Editing an antibody against ribosomal protein S24e

The target was the archaeal 30S ribosomal protein S24e: MNIKILEEVESKLLGIKRLVLEVDHANSATPKREDIKNHIVKKYSVESNLVAVRNIFTNFGMNTSKVIVNIYNNEKDLKFLEPPKGKKVEAKKAA

The starting antibody Fv, numbered sequentially along its heavy and light chains, was: VH: EVQLLESGPGLVKPSQTLSLTCTVSGGSDSSRGVIWSWIRQHPGKGLEWIGYILYGRGSEYNPSLKSRVAMSVDTSKNQFSLTLSSVTAADTAVYYCAREDFQELFSFIWGQGTLVTVSS VL: DIQMTQSPSSLSASVGDRVTIACRASQSFLILLNWYQQKPGKAPKLLIYAADFLESGVPSRFSGSGSGTDFTLTISSVRPEDFATYFCQQSLKVPYTFGQGTKVDIK

Computed backbone of the complex, before any changes:
């Protein structure tokens, strides 16, 4: 898995640095959010709780994905903007 | 399911202040992580982004309009508002509100638009 | 500010034609470009995001390509319901800016 930083843009109002990544995952499974997050944490020497993987876009028939990552200035801003941790519960038909 | 509806006067005289309100209906709403935007479209022309407001944090405006624009949010009424002061005929446009729920991922929704004419 | 320039300003096409619309940015930004369709009396509708990704429910005859400063929207086989005005938009830097639009008329 090879990761290339395509763009890096700051937003002062949102308190983020937004990264647009290209991930080459030829002959590999779709990259997991945690693997992308760990790479960014290492590359930017930032705390993992300040990194949010927002979007993973994979084109049909392509070995690459485009990924949007937000790096927050502090945990307060992250908690204000990012969705709380939660899981969609699959609705089951009542018997 | 979520719907936005712009409301306000259709006709405003030059030098007055244009005031518009966007009302959200048809779904659950949260003030946290919602970005409210105004965009306008001049007759027979393209679209112009006016600005956005992030409730509880602040706003950013198009520099071309910054001195005349203000936005506000009333979460108790599910409404957000635009004011544009000292209007001229150049401010005649269809005004759209838009809502992005930062916590719902790609929930970017436009209102129907409302025509505002600035004329004597 | 990033200026977006579309070409052509208008075109006419027959059903089944391939239509290509260009959008050029005054500054390089690699993928944060959207395409919208607008029909008379309606708000713009998102077709393509991040230069080449189709929004949910958009027919596969629409495609986007490009990066840097040069972007293209293509309709591979135009249908009667595709007559509309098309806009590109950059979402990289405030103020967000739109192209001036391309009107597609169906013969």
């Amino acid at each position: 898995m090879n990761i290339k930083i395509l763009e890096e843009v700051e937003s002062k109002l949102l308190g983020i640095k937004r990264l647009v990544l290209e991930v080459d995952h030829a002959n590999s499974a779709t990259p997991k959010r945690e693997d992308i997050k760990n790479h960014i944490v290492k590359k930017y020497s930032v705390e993992s709780n300040l990194v949010a993987v927002r979007n993973i876009f994979t084109n049909f028939g392509m070995n690459t994905s485009k990924v949007i990552v937000n790096i927050y200035n502090n945990e307060k801003d992250l908690k204000f903007l990012e969705p709380p941790k939660g899981k969609k519960v699959e609705a089951k038909k009542a018997a | 399911e979520v719907q936005l509806l712009e409301s306000g006067p259709g006709l405003v005289k030059p030098s007055q202040t244009l005031s518009l309100t966007c009302t959200v209906s048809g779904g659950s709403d949260s003030s946290r992580g919602v970005i409210w935007s105004w965009i306008r479209q001049h007759p027979g022309k393209g679209l112009e982004w006016i600005g956005y407001i992030l409730y509880g944090r602040g706003s950013e405006y198009n520099p071309s309009l910054k001195s005349r624009v203000a936005m506000s949010v009333d979460t108790s009424k599910n409404q957000f508002s635009l004011t544009l002061s000292s209007v001229t005929a150049a401010d005649t446009a269809v005004y759209y509100c838009a809502r992005e729920d930062f916590q719902e991922l790609f929930s970017f929704i436009w209102g129907q638009g409302t025509l505002v004419t600035v004329s004597s | 500010d990033i200026q977006m320039t579309q070409s052509p300003s208008s075109l006419s096409a027959s059903v089944g034609d391939r239509v290509t619309i260009a959008c050029r940015a005054s500054q390089s930004f690699l993928i944060l470009l959207n395409w919208y369709q607008q029909k008379p009396g309606k708000a713009p509708k998102l077709l393509i995001y991040a230069a080449d990704f189709l929004e949910s429910g958009v027919p596969s005859r629409f495609s986007g390509s490009g990066s840097g400063t040069d972007f293209t929207l293509t309709i591979s086989s135009v249908r009667p319901e595709d007559f509309a005005t098309y806009f590109c938009q950059q979402s990289l830097k405030v103020p967000y800016t739109f192209g001036q639009g391309t009107k597609v008329d169906i013969k």

Nothing here was tested in a lab, and all structures and binding outcomes are computed predictions.

The first design combined heavy G33W, heavy Q103Y and light F53E. Heavy G33 had grazed target F80 and L81, heavy Q103 had hydrogen-bonded to the F80 backbone and packed against L81 to P83, and light F53 had rested on target F57. Predicted affinity was about unchanged, so the start remained the parent sequence. In a shifted pose, the tryptophan reached target F80, the tyrosine met R54 and P83, and the glutamate stayed on F57. Gains and losses may have cancelled.

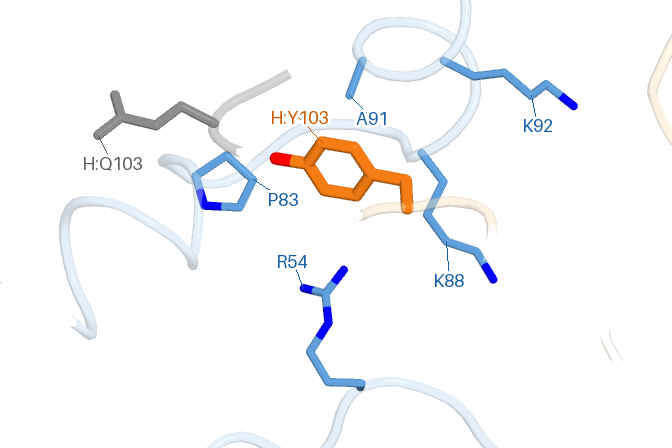
Heavy Q103Y near target R54 and P83, with the old binder laid onto the new pose and the old side chain gray, the new one orange and target residues blue. Only one of the repeated predictions is pictured each time, with dashes for its possible hydrogen bonds; a bond that most other predictions lack is treated as absent in the text.

Next came heavy G33L, heavy Y52F and light D52Q. The glycine had sat by target F80 and L81, the tyrosine against L13, and the aspartate had hydrogen-bonded to N59. This design was a poorer predicted binder and was dropped. It had no reliable pose from which to read a cause.

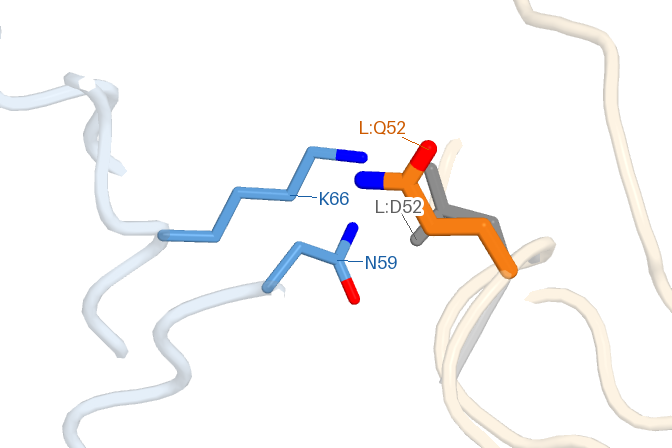
Light D52Q near target N59 and K66, laid onto the earlier design's pose.

Heavy V34Y, Q103D and E104T followed. Of the old residues, only heavy Q103 had held the target steadily, along F80 to P83. The design came out ahead in the prediction and became the parent sequence. Heavy D103 formed a salt bridge with target R54 and a backbone hydrogen bond to N55, while heavy G33 gained a backbone bond to F80. The other two edited residues still made no steady contact, so charge pairing was a plausible contributor.

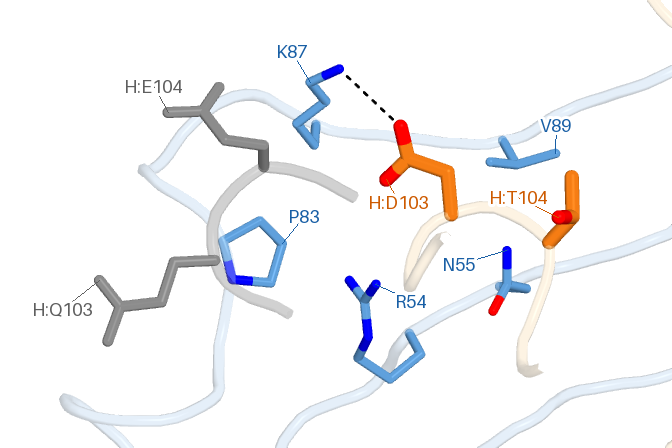
Heavy Q103D and E104T near target R54 and N55, with the old binder laid onto the new pose.

Heavy S59A, heavy E60D and light L30T changed two residues that had brushed target L13 and a leucine that had packed on target L6. Predicted affinity rose, and all three were kept. Light T30 touched both L6 and E7 and made a backbone hydrogen bond to E7. The smaller residue may have let its loop settle against this strand, while the heavy edits remained peripheral.

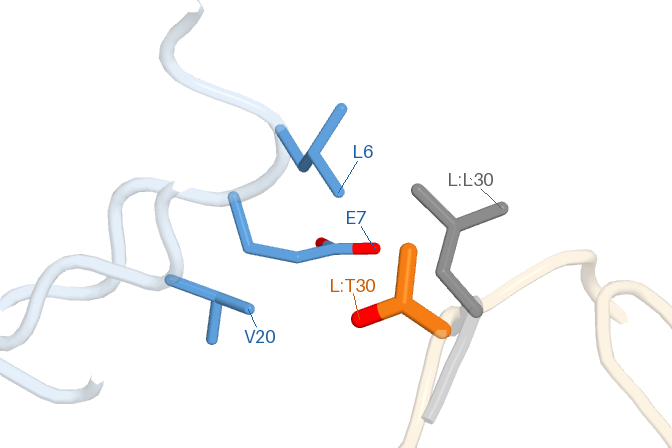
Light L30T beside target L6, E7 and V20.

Another design carried heavy G33S, heavy A59I and light L32I. The glycine had bonded to the target F80 backbone, the alanine had skimmed L13, and the leucine had lightly touched R18, V20 and I68. It was inferior by the score and was set aside. Light I32 packed on target V20 and I68, but heavy S33 lost the backbone bond and heavy R32 lost contacts with L81 and P83. Disturbing that heavy loop perhaps outweighed the added packing.

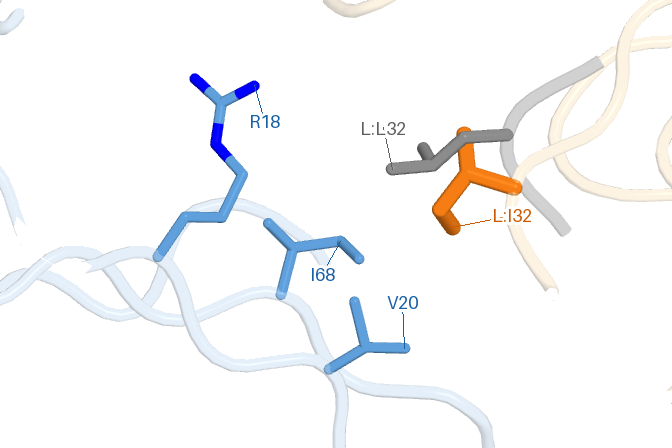
Light L32I near target R18, V20 and I68.

Light L32F was then paired with light F53E. The leucine had lain loosely over target R18, V20 and I68, and the phenylalanine had contacted F57, A91 and K93. The result was a better predicted binder and the new parent sequence. Light F32 packed against target R18 and V20, probably filling space that leucine had left open. Light E53 retained the F57 contact and may have suited the target's lysine-rich tail.

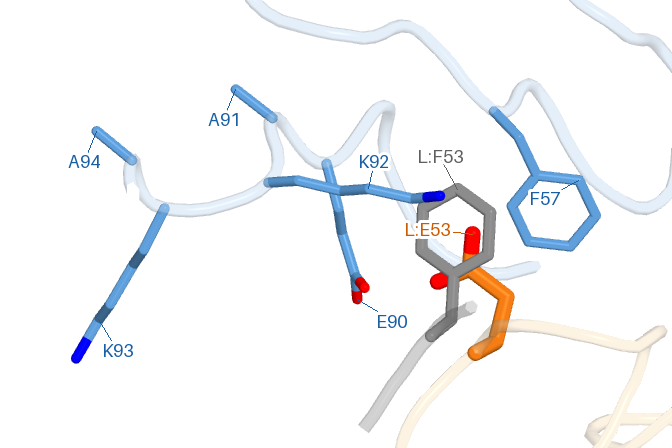
Light F53E near target F57 and K93.

Heavy F102T, light A51V and light K93R replaced a ring that had leaned on target P83 and two residues without steady contacts. The design fell behind in the prediction and was discarded. The pose moved, with heavy T102 hydrogen-bonding to target R54 and the L81 backbone, and light R93 reaching V9. Heavy R32 and G33 lost bonds to the target's F80–L81 backbone, but this mixed exchange did not clearly explain the decline.

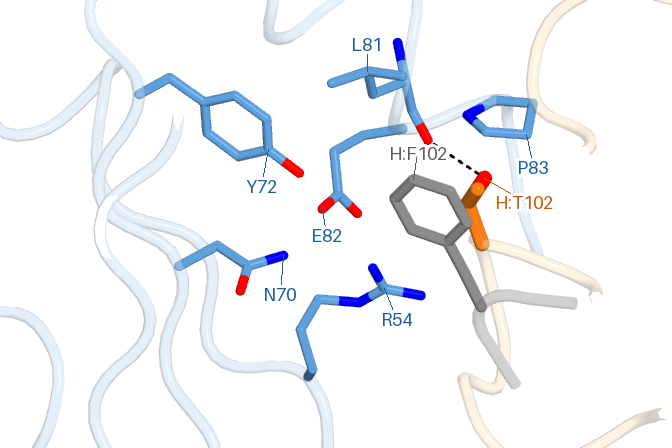
Heavy F102T near target R54, L81 and P83.

Heavy I35S, light F32Y and light L92G altered residues that had packed, respectively, on target L14, on R18 and V20, and on V9. Predicted affinity fell sharply, and the parent sequence stood. No dependable pose emerged. Removing two hydrophobic side chains while adding a hydroxyl to a third may have cost too much nonpolar packing.

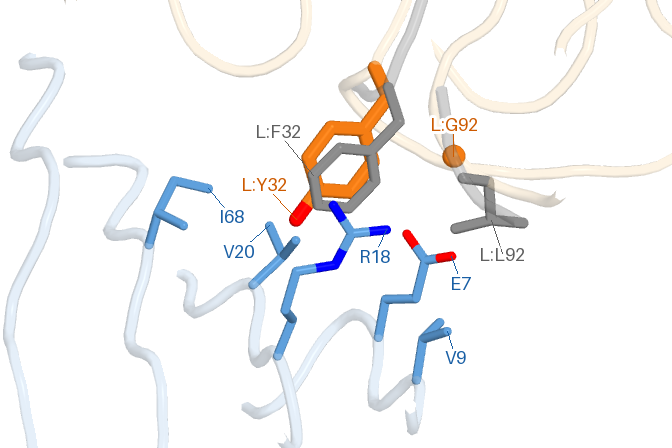
Light F32Y and L92G near target V9, R18 and V20.

Then came heavy R32Y, heavy A59I and light E53N. The arginine had bonded to the backbone of target L81 and E82, the alanine had brushed L13, and the glutamate had lain on F57. This was a poorer predicted binder and was not kept. Heavy Y32 packed along target E82 to P84 but retained only the E82 bond, and heavy G33 lost its bond to F80. Those losses may have mattered, and heavy I59 again added no real contact.

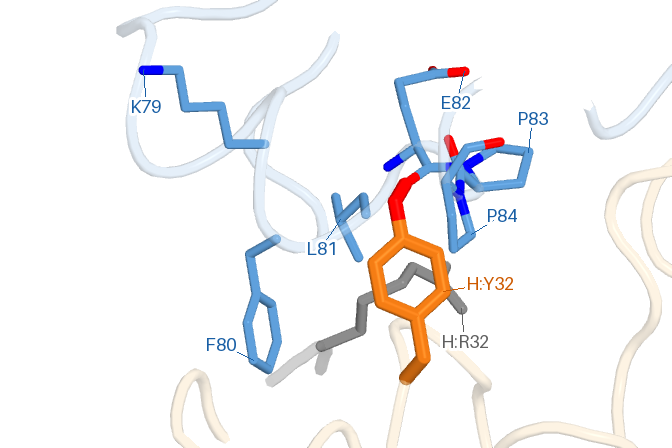
Heavy R32Y beside target L81, E82, P83 and P84.

Heavy Y55V, heavy G58S and light Y49D changed two residues at the fringes of target F80 and L13, and a framework tyrosine that had packed on target F57. The design came out behind the parent sequence in the prediction and was dropped. Light D49 made no steady contact, and heavy D103 lost its salt bridge to target R54. Aspartate was probably a poor substitute for a ring beside F57.

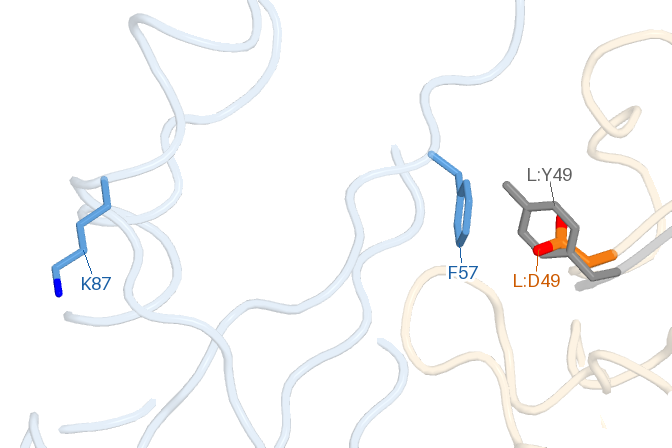
Light Y49D near target F57 and K87.

Heavy I35L, heavy F102T and light I31L were tried together. The old residues had touched, in turn, target L14, P83, and the pair K66 and I68. This design was superior by the score and became the parent sequence. In a shifted pose, light L31 spanned target V20, F57, K66 and I68. Heavy L35 stayed on L14, and heavy T102 packed on L14 and L81 and bonded to the L81 backbone. Since the threonine had also appeared in a losing design, its benefit, if any, seemed to depend on the accompanying edits.

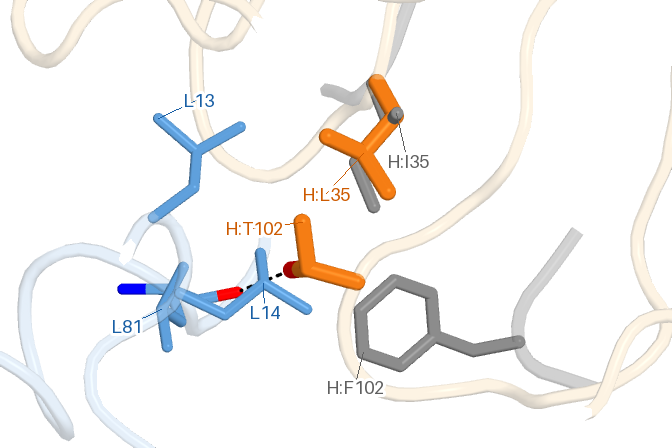
Heavy F102T and I35L near target L13, L14 and L81, with the old binder laid onto the new pose.

Heavy L54W, heavy D101W and light L31N followed. Heavy L54 had packed on target L13, F80 and L81, heavy D101 had paired with K88, and light L31 had covered the patch around V20 and F57. The design was a far poorer predicted binder and was rejected. With no trustworthy pose, crowding by the tryptophans, a lost salt bridge and a polar residue on a hydrophobic patch were all possible causes.

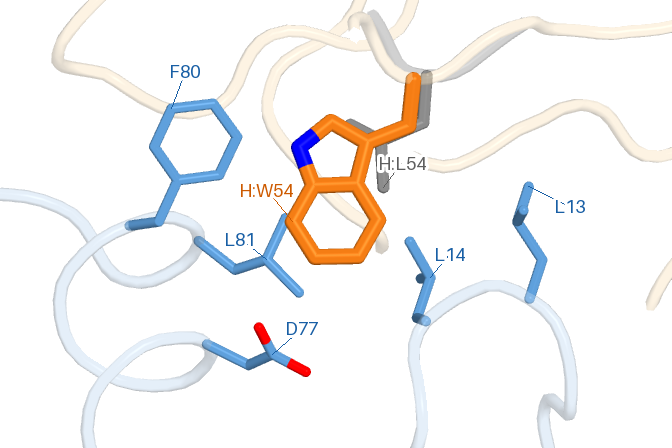
Heavy L54W near target L13, F80 and L81.

Heavy D103I, heavy L105I and light K93R came next. The aspartate had formed salt bridges with target R54 and K88, the leucine had packed on R18 and I68, and the lysine had barely reached V9. Predicted affinity rose, making this the parent sequence. Heavy I103 packed on target L81, E82 and V89, heavy I105 added R54, and light R93 formed a salt bridge with E7. Together these apparently outweighed the lost charge pairs, though the arginine had also been part of a losing design.

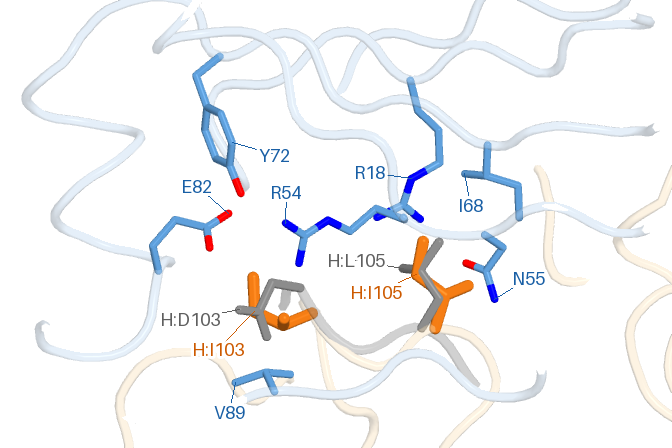
Heavy D103I and L105I among target R18, R54, I68, E82 and V89.

Heavy I103E, light L31A and light F32Y changed residues that had packed on target L81, E82 and V89, on V20, F57, K66 and I68, and on V20 and I68, respectively. The design came out far behind in the prediction and was discarded. Heavy E103 restored a salt bridge to target R54, but light A31 and Y32 touched only V20, and light R93 lost its bridge to E7. New polar contacts evidently did not make up for the lost packing.

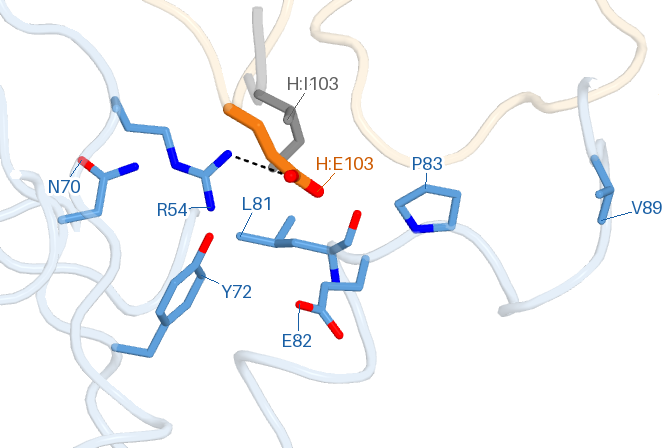
Heavy I103E near target R54, L81 and V89.

Heavy G58I, heavy T104L and light T30R replaced a glycine near target L13, a threonine skimming V89, E90 and K92, and a threonine set against L6 and E7. The design was inferior by the score, so the parent sequence stayed. Neither heavy edit gained a firm contact. Light R30 kept the backbone bond to target E7 but stopped packing on it, and light R93 lost its E7 salt bridge, suggesting that the new arginine disturbed this corner.

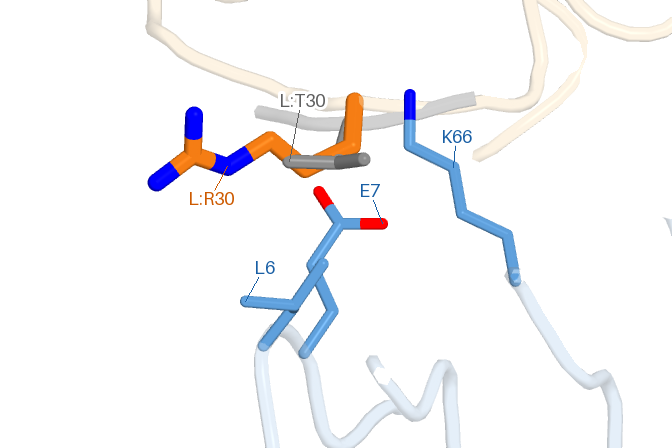
Light T30R near target L6, E7 and K66.

The best design overall was the one that added heavy D103I, heavy L105I and light K93R to the edits already kept. It was a far better predicted binder than the start, with a confidently modelled interface, and its sequence was: VH: EVQLLESGPGLVKPSQTLSLTCTVSGGSDSSRGYLWSWIRQHPGKGLEWIGYILYGRGADYNPSLKSRVAMSVDTSKNQFSLTLSSVTAADTAVYYCAREDTITIFSFIWGQGTLVTVSS VL: DIQMTQSPSSLSASVGDRVTIACRASQSFTLFLNWYQQKPGKAPKLLIYAADELESGVPSRFSGSGSGTDFTLTISSVRPEDFATYFCQQSLRVPYTFGQGTKVDIK

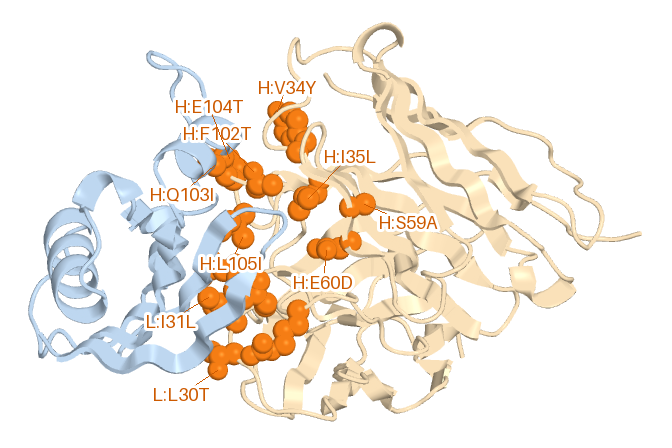
The final complex, with the target pale blue, the binder pale orange and side chains that differ from the start as orange spheres.

The predictions favored hydrophobic cover for two target surfaces, although edits always came in groups and individual credit remained uncertain. Target L13, L14, F80 and L81 were met by heavy L35, Y52, L54 and I103, with a small threonine at heavy 102. Target V20, F57 and I68 were covered by leucine at light 31, phenylalanine at light 32, and heavy I105 and F106. Around the edges, the predictions favored a compact threonine at light 30, leucine at light 92 against target V9, and complementary charges: heavy R57 with target D77, light R93 with target E7, and light E53 and E55 with target K93 and K92.

The changes to avoid, judging by the poorest predicted binders, were small or polar replacements at heavy 35 and light 31 and 92, tyrosine at light 32, and paired tryptophans at heavy 54 and 101. Extra bulk at heavy 58 and 59 brought no useful contact, and a salt bridge to target R54 appeared dispensable when hydrophobic packing took its place.